The starting design is a 64-residue helical minibinder set against a PLAT domain-containing protein from Bacillales. The target sequence may be a single domain of that protein.

Target: MSKEYSRTYIESVKLELLNRLGLKQVYYKGQAGDDLLYEATGFDRKTQHKFCVRTKTGTIDEFVAGKWMKVRSFEIKSKHQ

Starting design: SEEEKRVKISDLIYDFAKRAYERGLYKKISGKEMELGEFRYRLRNFVFVEGNEKKFFELVKKYA

Nothing here was measured in a binding experiment; structures and effects alike are computed predictions.

In the binder's first helix, Val7 rests on the target's Lys70 and Arg72, and Ser10 hydrogen-bonds to the backbone of Val71 in that same strand. Binder Asp11 forms salt bridges with target Arg20 and Arg72, and binder Tyr14 lies against Arg20. In the third helix, Glu38 touches target Phe43 and Arg44 touches target Leu21. Binder Tyr41 sits among the target's Gly22, Leu23, Gly42, Phe43 and Asp44, and hydrogen-bonds to its His49.

Each variant is compared with the parent sequence, the best design so far.

## Position 37

What happens when binder glycine 37 is changed to arginine?

The predicted effect is positive, and Arg37 is carried forward. Glycine, in the third helix, only grazes target Gly22 and Phe43. Arginine packs against these and the target's Leu18 and Asn19, and hydrogen-bonds to the backbone of Leu23 and Lys24. Its long stem and hydrogen-donating tip probably suit a surface with exposed backbone carbonyls.

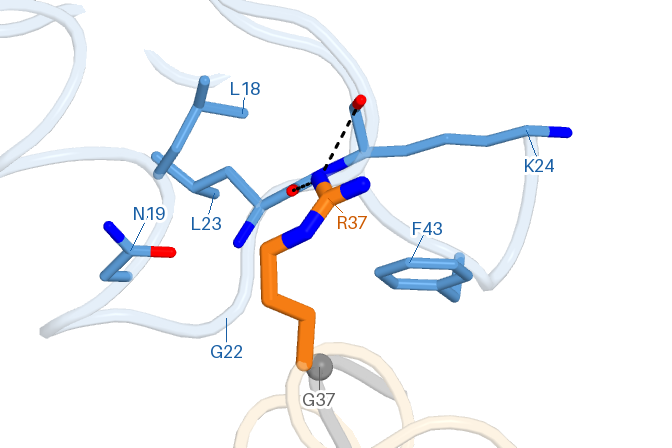
Glycine 37 (gray) to arginine (orange), with target Leu18, Asn19, Gly22, Leu23, Lys24 and Phe43 in blue. Throughout, dashed lines are the polar contacts of just the one model drawn; the description keeps to bonds found in a majority of the models.

## Positions 3, 10, 35 and 44

How does the binder fare with glutamate 3 to threonine, serine 10 to glycine, glutamate 35 to threonine and arginine 44 to glutamate?

It ranks far lower, and the parent sequence stays. The original residues meet target Lys70, Val71, Phe43 and Leu21, respectively, while the variant cannot be placed reliably. Glycine may loosen the first helix, and the charge reversal at 44 may hurt, but no replacement can be blamed individually.

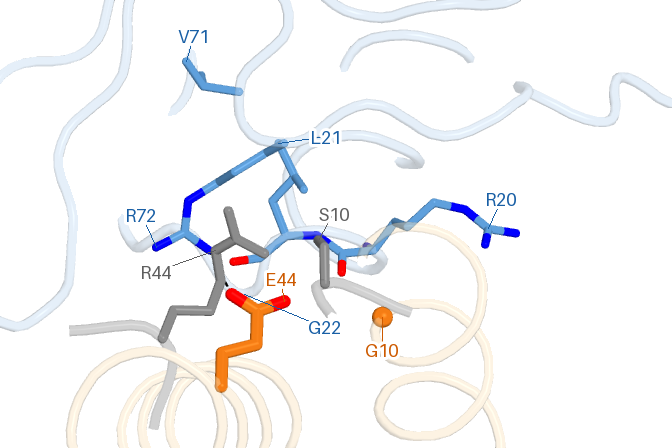
Arginine 44 to glutamate and serine 10 to glycine, near target Arg20, Leu21 and Val71.

## Position 37

What follows from changing binder arginine 37 to threonine?

A large predicted loss follows, so arginine stays. Threonine still touches target Gly22 and Phe43, but appears too short to reach Leu18, Asn19 or the backbone of Leu23 and Lys24.

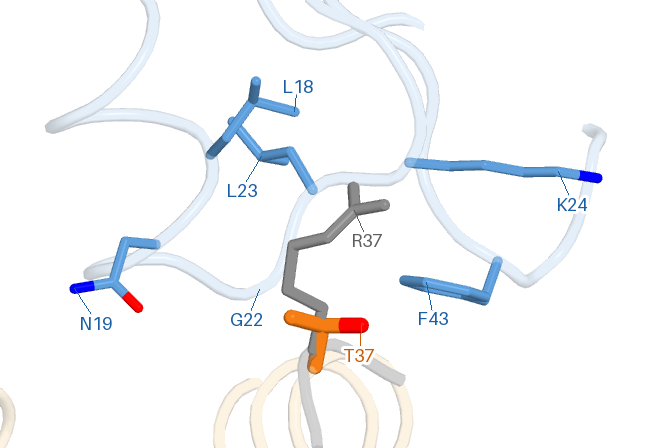
Arginine 37 to threonine, with target Leu18, Gly22, Leu23, Lys24 and Phe43.

## Positions 11, 35, 41 and 44

Where does a variant rank with aspartate 11 to phenylalanine, glutamate 35 to glutamine, tyrosine 41 to glutamate and arginine 44 to glutamate?

It ranks far lower and is dropped. No dependable arrangement of the complex emerges. The replacements remove both the acid that pairs with target Arg20 and Arg72 and the tyrosine that hydrogen-bonds to target Asp44 and His49. Either could matter, but their effects cannot be separated from the rest.

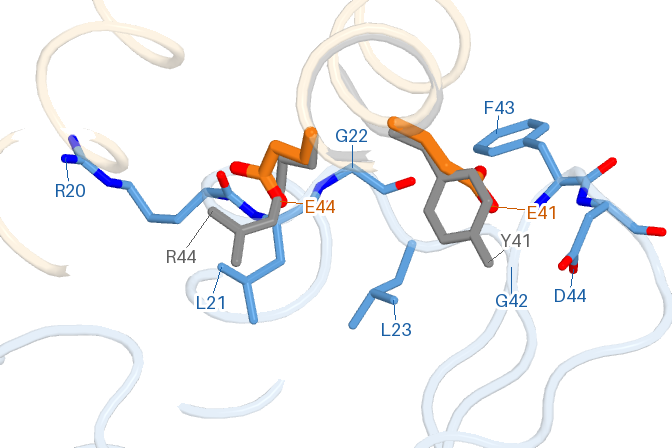
Tyrosine 41 to glutamate and arginine 44 to glutamate, laid onto the earlier design's pose near target Leu21, Gly22, Phe43 and Asp44.

## Positions 3, 6, 7 and 45

What do glutamate 3 to aspartate, arginine 6 to tyrosine, valine 7 to alanine and asparagine 45 to glutamine do to the binder?

They bring a predicted gain, and all four enter the parent sequence. Asp3 keeps glutamate's contact with target Lys70, adds a hydrogen bond to its backbone and touches target Met69. Where Arg6 hardly reaches the target, Tyr6 lies on its Met69 and Val71 and hydrogen-bonds to its Glu62. Ala7 gives up valine's contact with target Arg72 but makes a backbone-to-backbone hydrogen bond with Lys70, suggesting a closer approach.

In the third helix, Gln45 hydrogen-bonds to target Asp44, where asparagine has no lasting partner. Binder Arg42 now engages target Phe43, and binder Arg44 pairs with target Glu62, although binder Arg37 loses some contact. This variant alone cannot divide the credit.

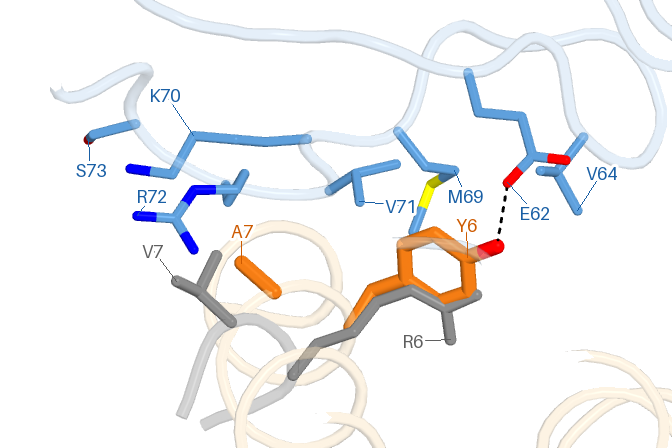
Valine 7 to alanine and arginine 6 to tyrosine, with target Glu62, Met69, Lys70, Val71 and Arg72.

## Position 26

What is the effect of tyrosine 26 to aspartate, in the binder's second helix?

The predicted effect is positive, and Asp26 is kept. Neither residue makes lasting contact with the target, and binder Asp11 loses its salt bridge to target Arg72. The contacts do not explain this gain.

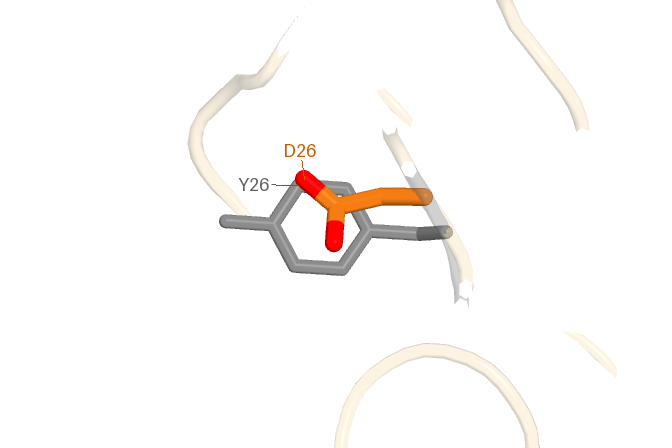
Tyrosine 26 to aspartate, with no target residue close enough to be drawn.

## Position 38

How does the binder respond to glutamate 38 to methionine?

It ranks lower, so glutamate remains. Both side chains lie against target Phe43. With methionine, binder Asp11 regains target Arg72, but binder Arg42 loses its packing and hydrogen bond with Phe43. Glutamate may help position this arginine, one helical turn away.

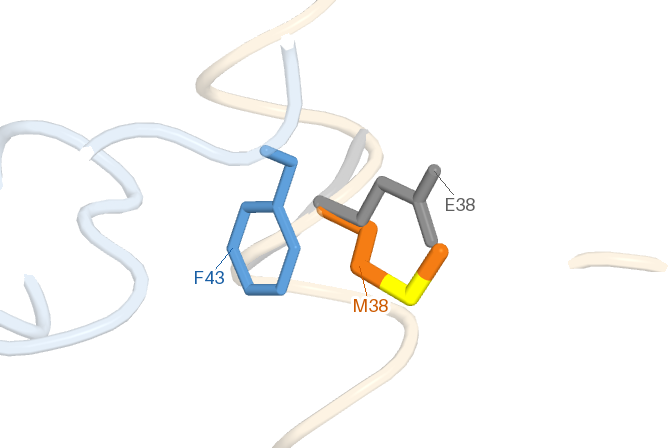
Glutamate 38 to methionine, beside target Phe43.

## Position 37

What comes of changing binder arginine 37 to leucine?

The predicted effect is strongly negative, and leucine is not kept. It preserves the packing against target Leu18, Asn19, Gly22 and Phe43, but its side chain cannot hydrogen-bond to the backbone of Leu23. Salt bridges from binder Glu2 and Glu4 to target Lys67 and Lys70 also disappear. Packing alone seems insufficient here.

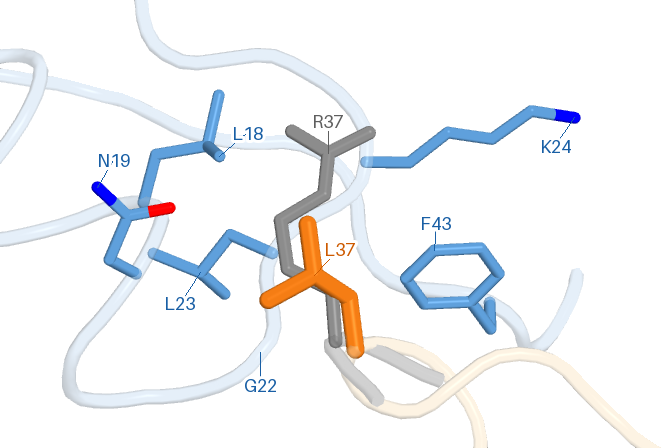
Arginine 37 to leucine, with target Leu18, Asn19, Gly22, Leu23 and Phe43.

## Position 7

Where does the binder rank after alanine 7 to valine?

It ranks far lower, and alanine stays. Valine reaches target Arg72 again, but the backbone hydrogen bond to Lys70 goes, as do the salt bridges of binder Glu2 and Glu4. The branched side chain probably holds the helix off the strand. This reversal isolates one of the earlier grouped replacements and shows that alanine matters in the present design.

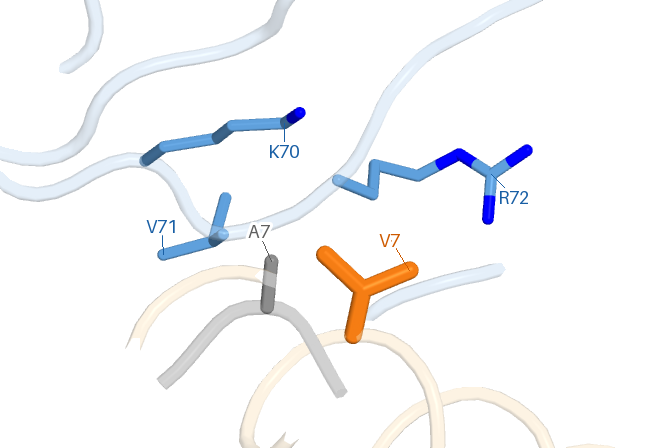
Alanine 7 to valine, with target Lys70, Val71 and Arg72.

## Position 37

What does arginine 37 to isoleucine do to the binder?

It causes a large predicted loss and is discarded. Isoleucine retains target Gly22 and Phe43 but misses Leu18, Asn19 and the Leu23 backbone. Binder Glu2 and Glu4 again lose their salt bridges. As with threonine and leucine, the likely shortfall is a hydrogen-bond donor with enough reach.

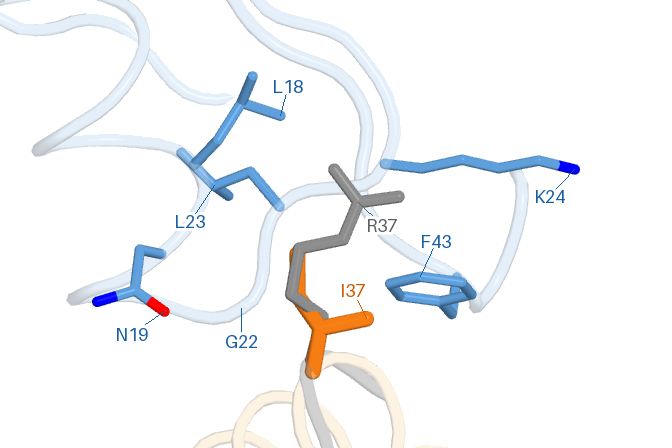
Arginine 37 to isoleucine, with target Leu18, Asn19, Gly22, Leu23 and Phe43.

## Position 40

What happens with arginine 40 to isoleucine, in the binder's third helix?

The variant ranks higher and becomes the parent sequence. Arginine merely skims target Asn19, Arg20 and Gly22, whereas isoleucine settles against Leu21 and Gly22. Binder Asp11 also recovers its salt bridge with target Arg72. A compact nonpolar group plausibly suits this patch better than a positive charge near target Arg20.

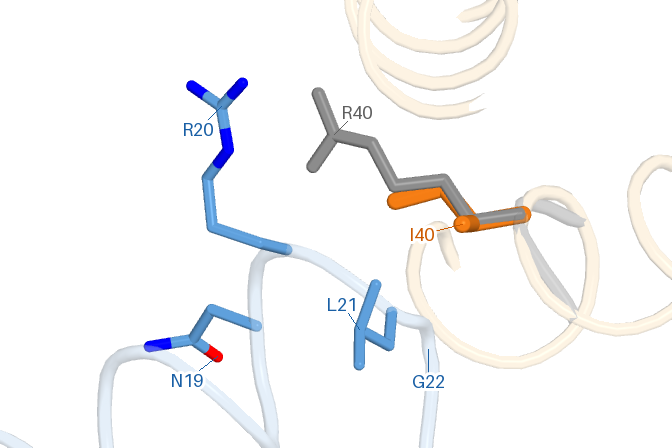
Arginine 40 to isoleucine, with target Asn19, Arg20, Leu21 and Gly22.

## Position 40

How does the binder fare with isoleucine 40 to tyrosine?

The predicted loss is large, so isoleucine is retained. Ile40 fits against target Leu21 and Gly22, while the tyrosine variant has no trustworthy placement. The ring may be too bulky, though there are no reliable contacts to confirm this.

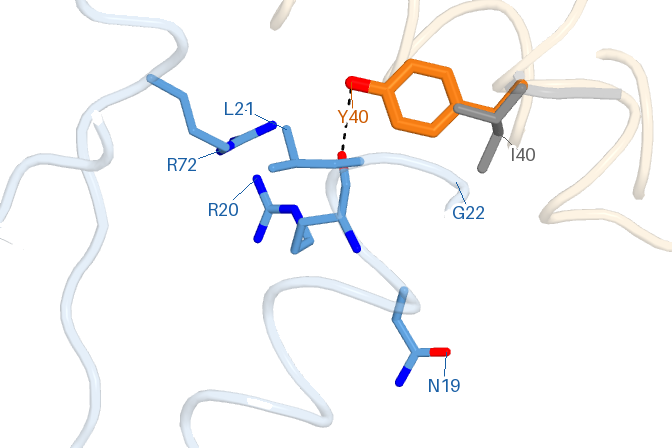
Isoleucine 40 to tyrosine, with target Asn19, Arg20, Leu21, Gly22 and Arg72.

## Position 38

What is the result of changing binder glutamate 38 to isoleucine?

The predicted effect is negative, and glutamate stays. Isoleucine still touches target Phe43, joined by binder Met34. However, binder Arg42 lets go of Phe43, and binder Arg37 loses its hydrogen bond to target Lys24. The resemblance to methionine suggests that glutamate helps organize neighboring side chains.

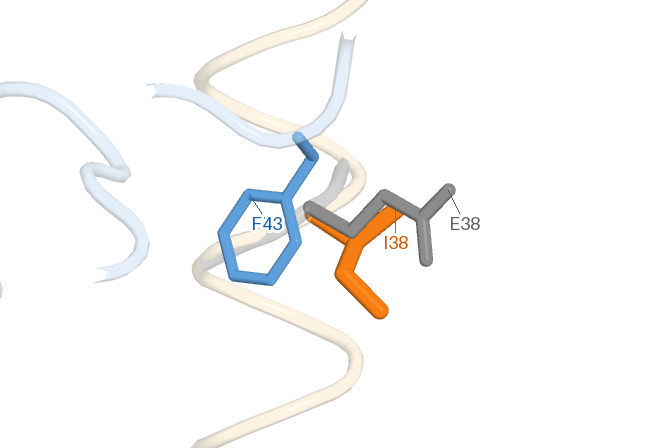
Glutamate 38 to isoleucine, beside target Phe43.

## Position 10

Where does serine 10 to tyrosine leave the binder?

It ranks far below the parent sequence and is dropped. Serine by now only brushes target Val71. Tyrosine packs against target Leu21 and Val71, but the backbone hydrogen bond between binder Ala7 and target Lys70 is lost. The added bulk may wedge the helix away from the strand.

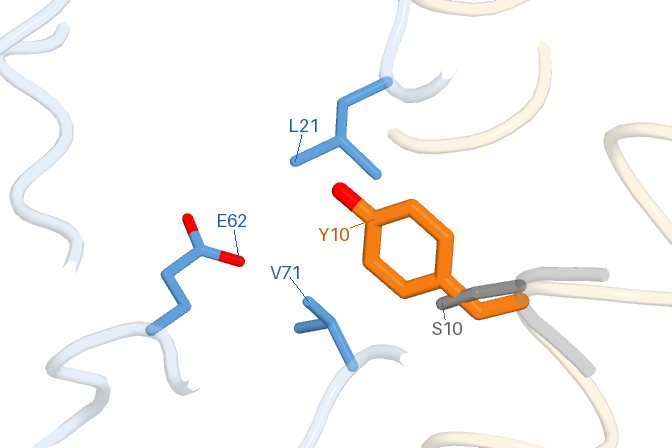
Serine 10 to tyrosine, with target Leu21, Glu62 and Val71.

## Position 42

What follows from changing binder arginine 42 to tyrosine?

The ranking is essentially unchanged, and arginine remains. It rests on target Phe43 and hydrogen-bonds to its backbone, while tyrosine finds no stable partner. Those contacts therefore look dispensable, so their loss is unlikely to explain fully the results at position 38.

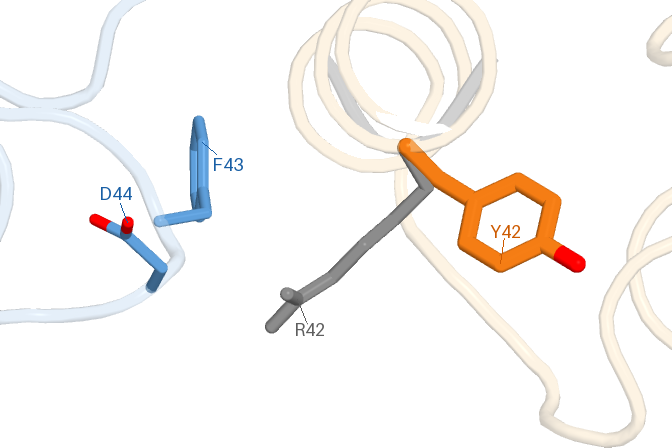
Arginine 42 to tyrosine, with target Phe43 and Asp44.

## Position 3

How does the binder respond to aspartate 3 to tyrosine?

The predicted effect is about neutral, and aspartate is kept. Asp3 now has only glancing contact with target Trp68, Met69 and Lys70. Tyrosine packs against them and hydrogen-bonds to target Asp61, while its backbone bonds to that of Lys70. These added contacts do not translate into a higher rank.

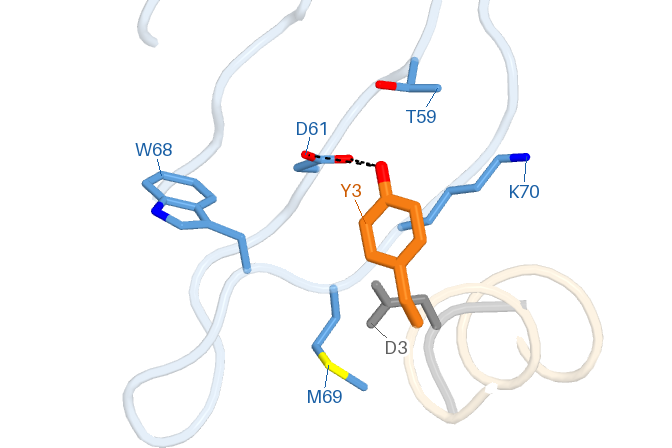
Aspartate 3 to tyrosine, with target Asp61, Trp68, Met69 and Lys70.

## Position 10

What comes of changing binder serine 10 to aspartate?

A large predicted loss results, so serine stays. In place of a light touch on target Val71, aspartate forms a salt bridge with target Arg20. Meanwhile, binder Glu4 and Ala7 lose their polar links to target Lys70, and binder Tyr6 loses its hydrogen bond to target Glu62. Like tyrosine here, aspartate appears to disturb the seating of the first helix.

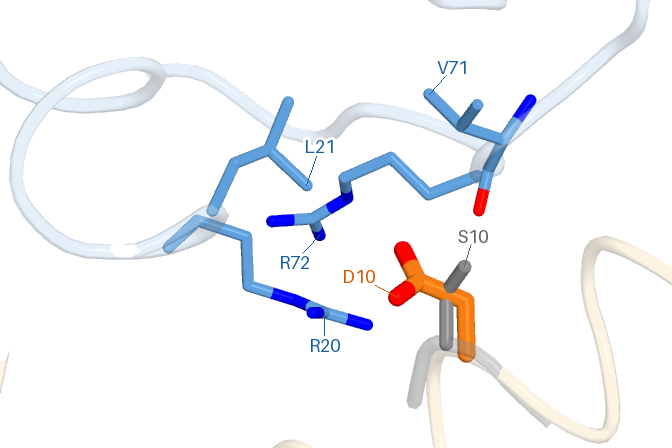
Serine 10 to aspartate, with target Arg20, Leu21, Val71 and Arg72.

## Positions 2, 35, 37 and 38

Where does a variant rank with glutamate 2 to glutamine, glutamate 35 to isoleucine, arginine 37 to glutamate and glutamate 38 to aspartate?

It ranks far lower and is set aside. Gln2 lacks glutamate's salt bridge to target Lys67, while positions 35 and 38 still touch target Phe43. Glu37 retains only target Gly22 and Phe43, without arginine's backbone hydrogen bonds. Earlier single replacements make position 37 a likely contributor, but it is not isolated here.

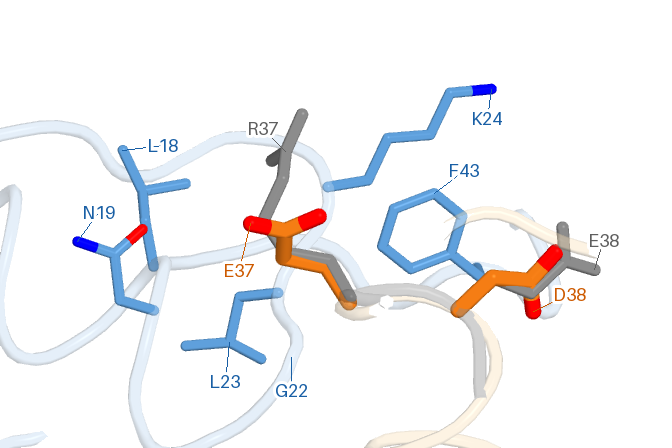
Arginine 37 to glutamate and glutamate 38 to aspartate, with target Gly22, Leu23, Lys24 and Phe43.

## Positions 6, 37, 40 and 41

What do tyrosine 6 to phenylalanine, arginine 37 to glutamine, isoleucine 40 to leucine and tyrosine 41 to tryptophan do to the binder?

Their predicted effect is negative, and none is kept. Phe6 still lies on the target strand but lacks the hydroxyl that bonds to its Glu62. Gln37 hydrogen-bonds to the target backbone at Leu18 and Asn19 instead of Leu23 and Lys24. Leu40 packs much as isoleucine does, and Trp41 keeps the hydrogen bond to target His49 but loses that to Asp44. Altered hydrogen bonding may explain the loss, though no single cause is established.

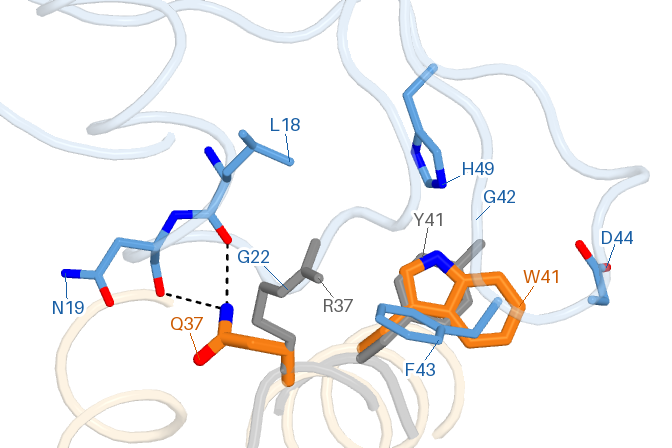
Tyrosine 41 to tryptophan and arginine 37 to glutamine, with target Leu18, Asn19, Phe43, Asp44 and His49.

## The resulting design

The best design is the variant that introduced Ile40, which also carries Asp3, Tyr6, Ala7, Asp26, Arg37 and Gln45. It ranks far above the start, and its interface is predicted with confidence.

Final design: SEDEKYAKISDLIYDFAKRAYERGLDKKISGKEMELREFIYRLRQFVFVEGNEKKFFELVKKYA

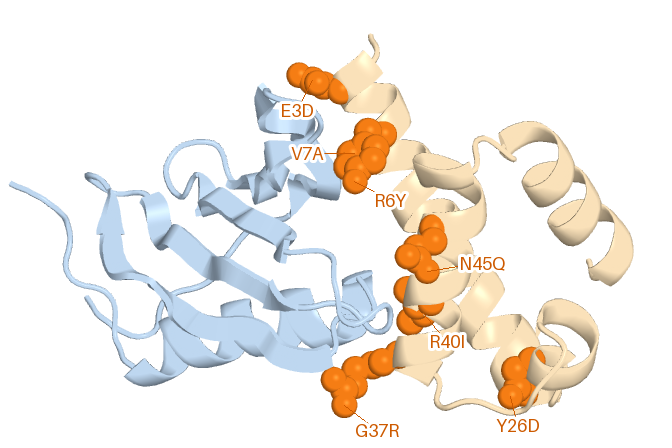
The final complex, with the target pale blue, the binder pale orange and side chains that differ from the start as orange spheres.

On the binder's third helix, the predictions favor arginine at 37, which combines packing with hydrogen bonds to the target backbone at Leu23 and Lys24. They favor a compact nonpolar isoleucine at 40, against target Leu21 and Gly22, and glutamate at 38, beside target Phe43. Tyrosine at 41 fits against target Asp44 and His49, although it is never changed alone.

On the first helix, they favor small residues, alanine at 7 and serine at 10, which seem to let the backbone meet target Lys70. Binder Tyr6 and the acids at 2, 4 and 11, which face target lysines and arginines, support this side, though their individual worth is untested. Position 3 tolerates tyrosine, as does position 42 on the third helix, and Asp26 is favored for no evident interface reason.

The predictions argue against valine at 7, bulky or acidic residues at 10, shorter or purely nonpolar side chains at 37, nonpolar replacements at 38 and a large ring at 40.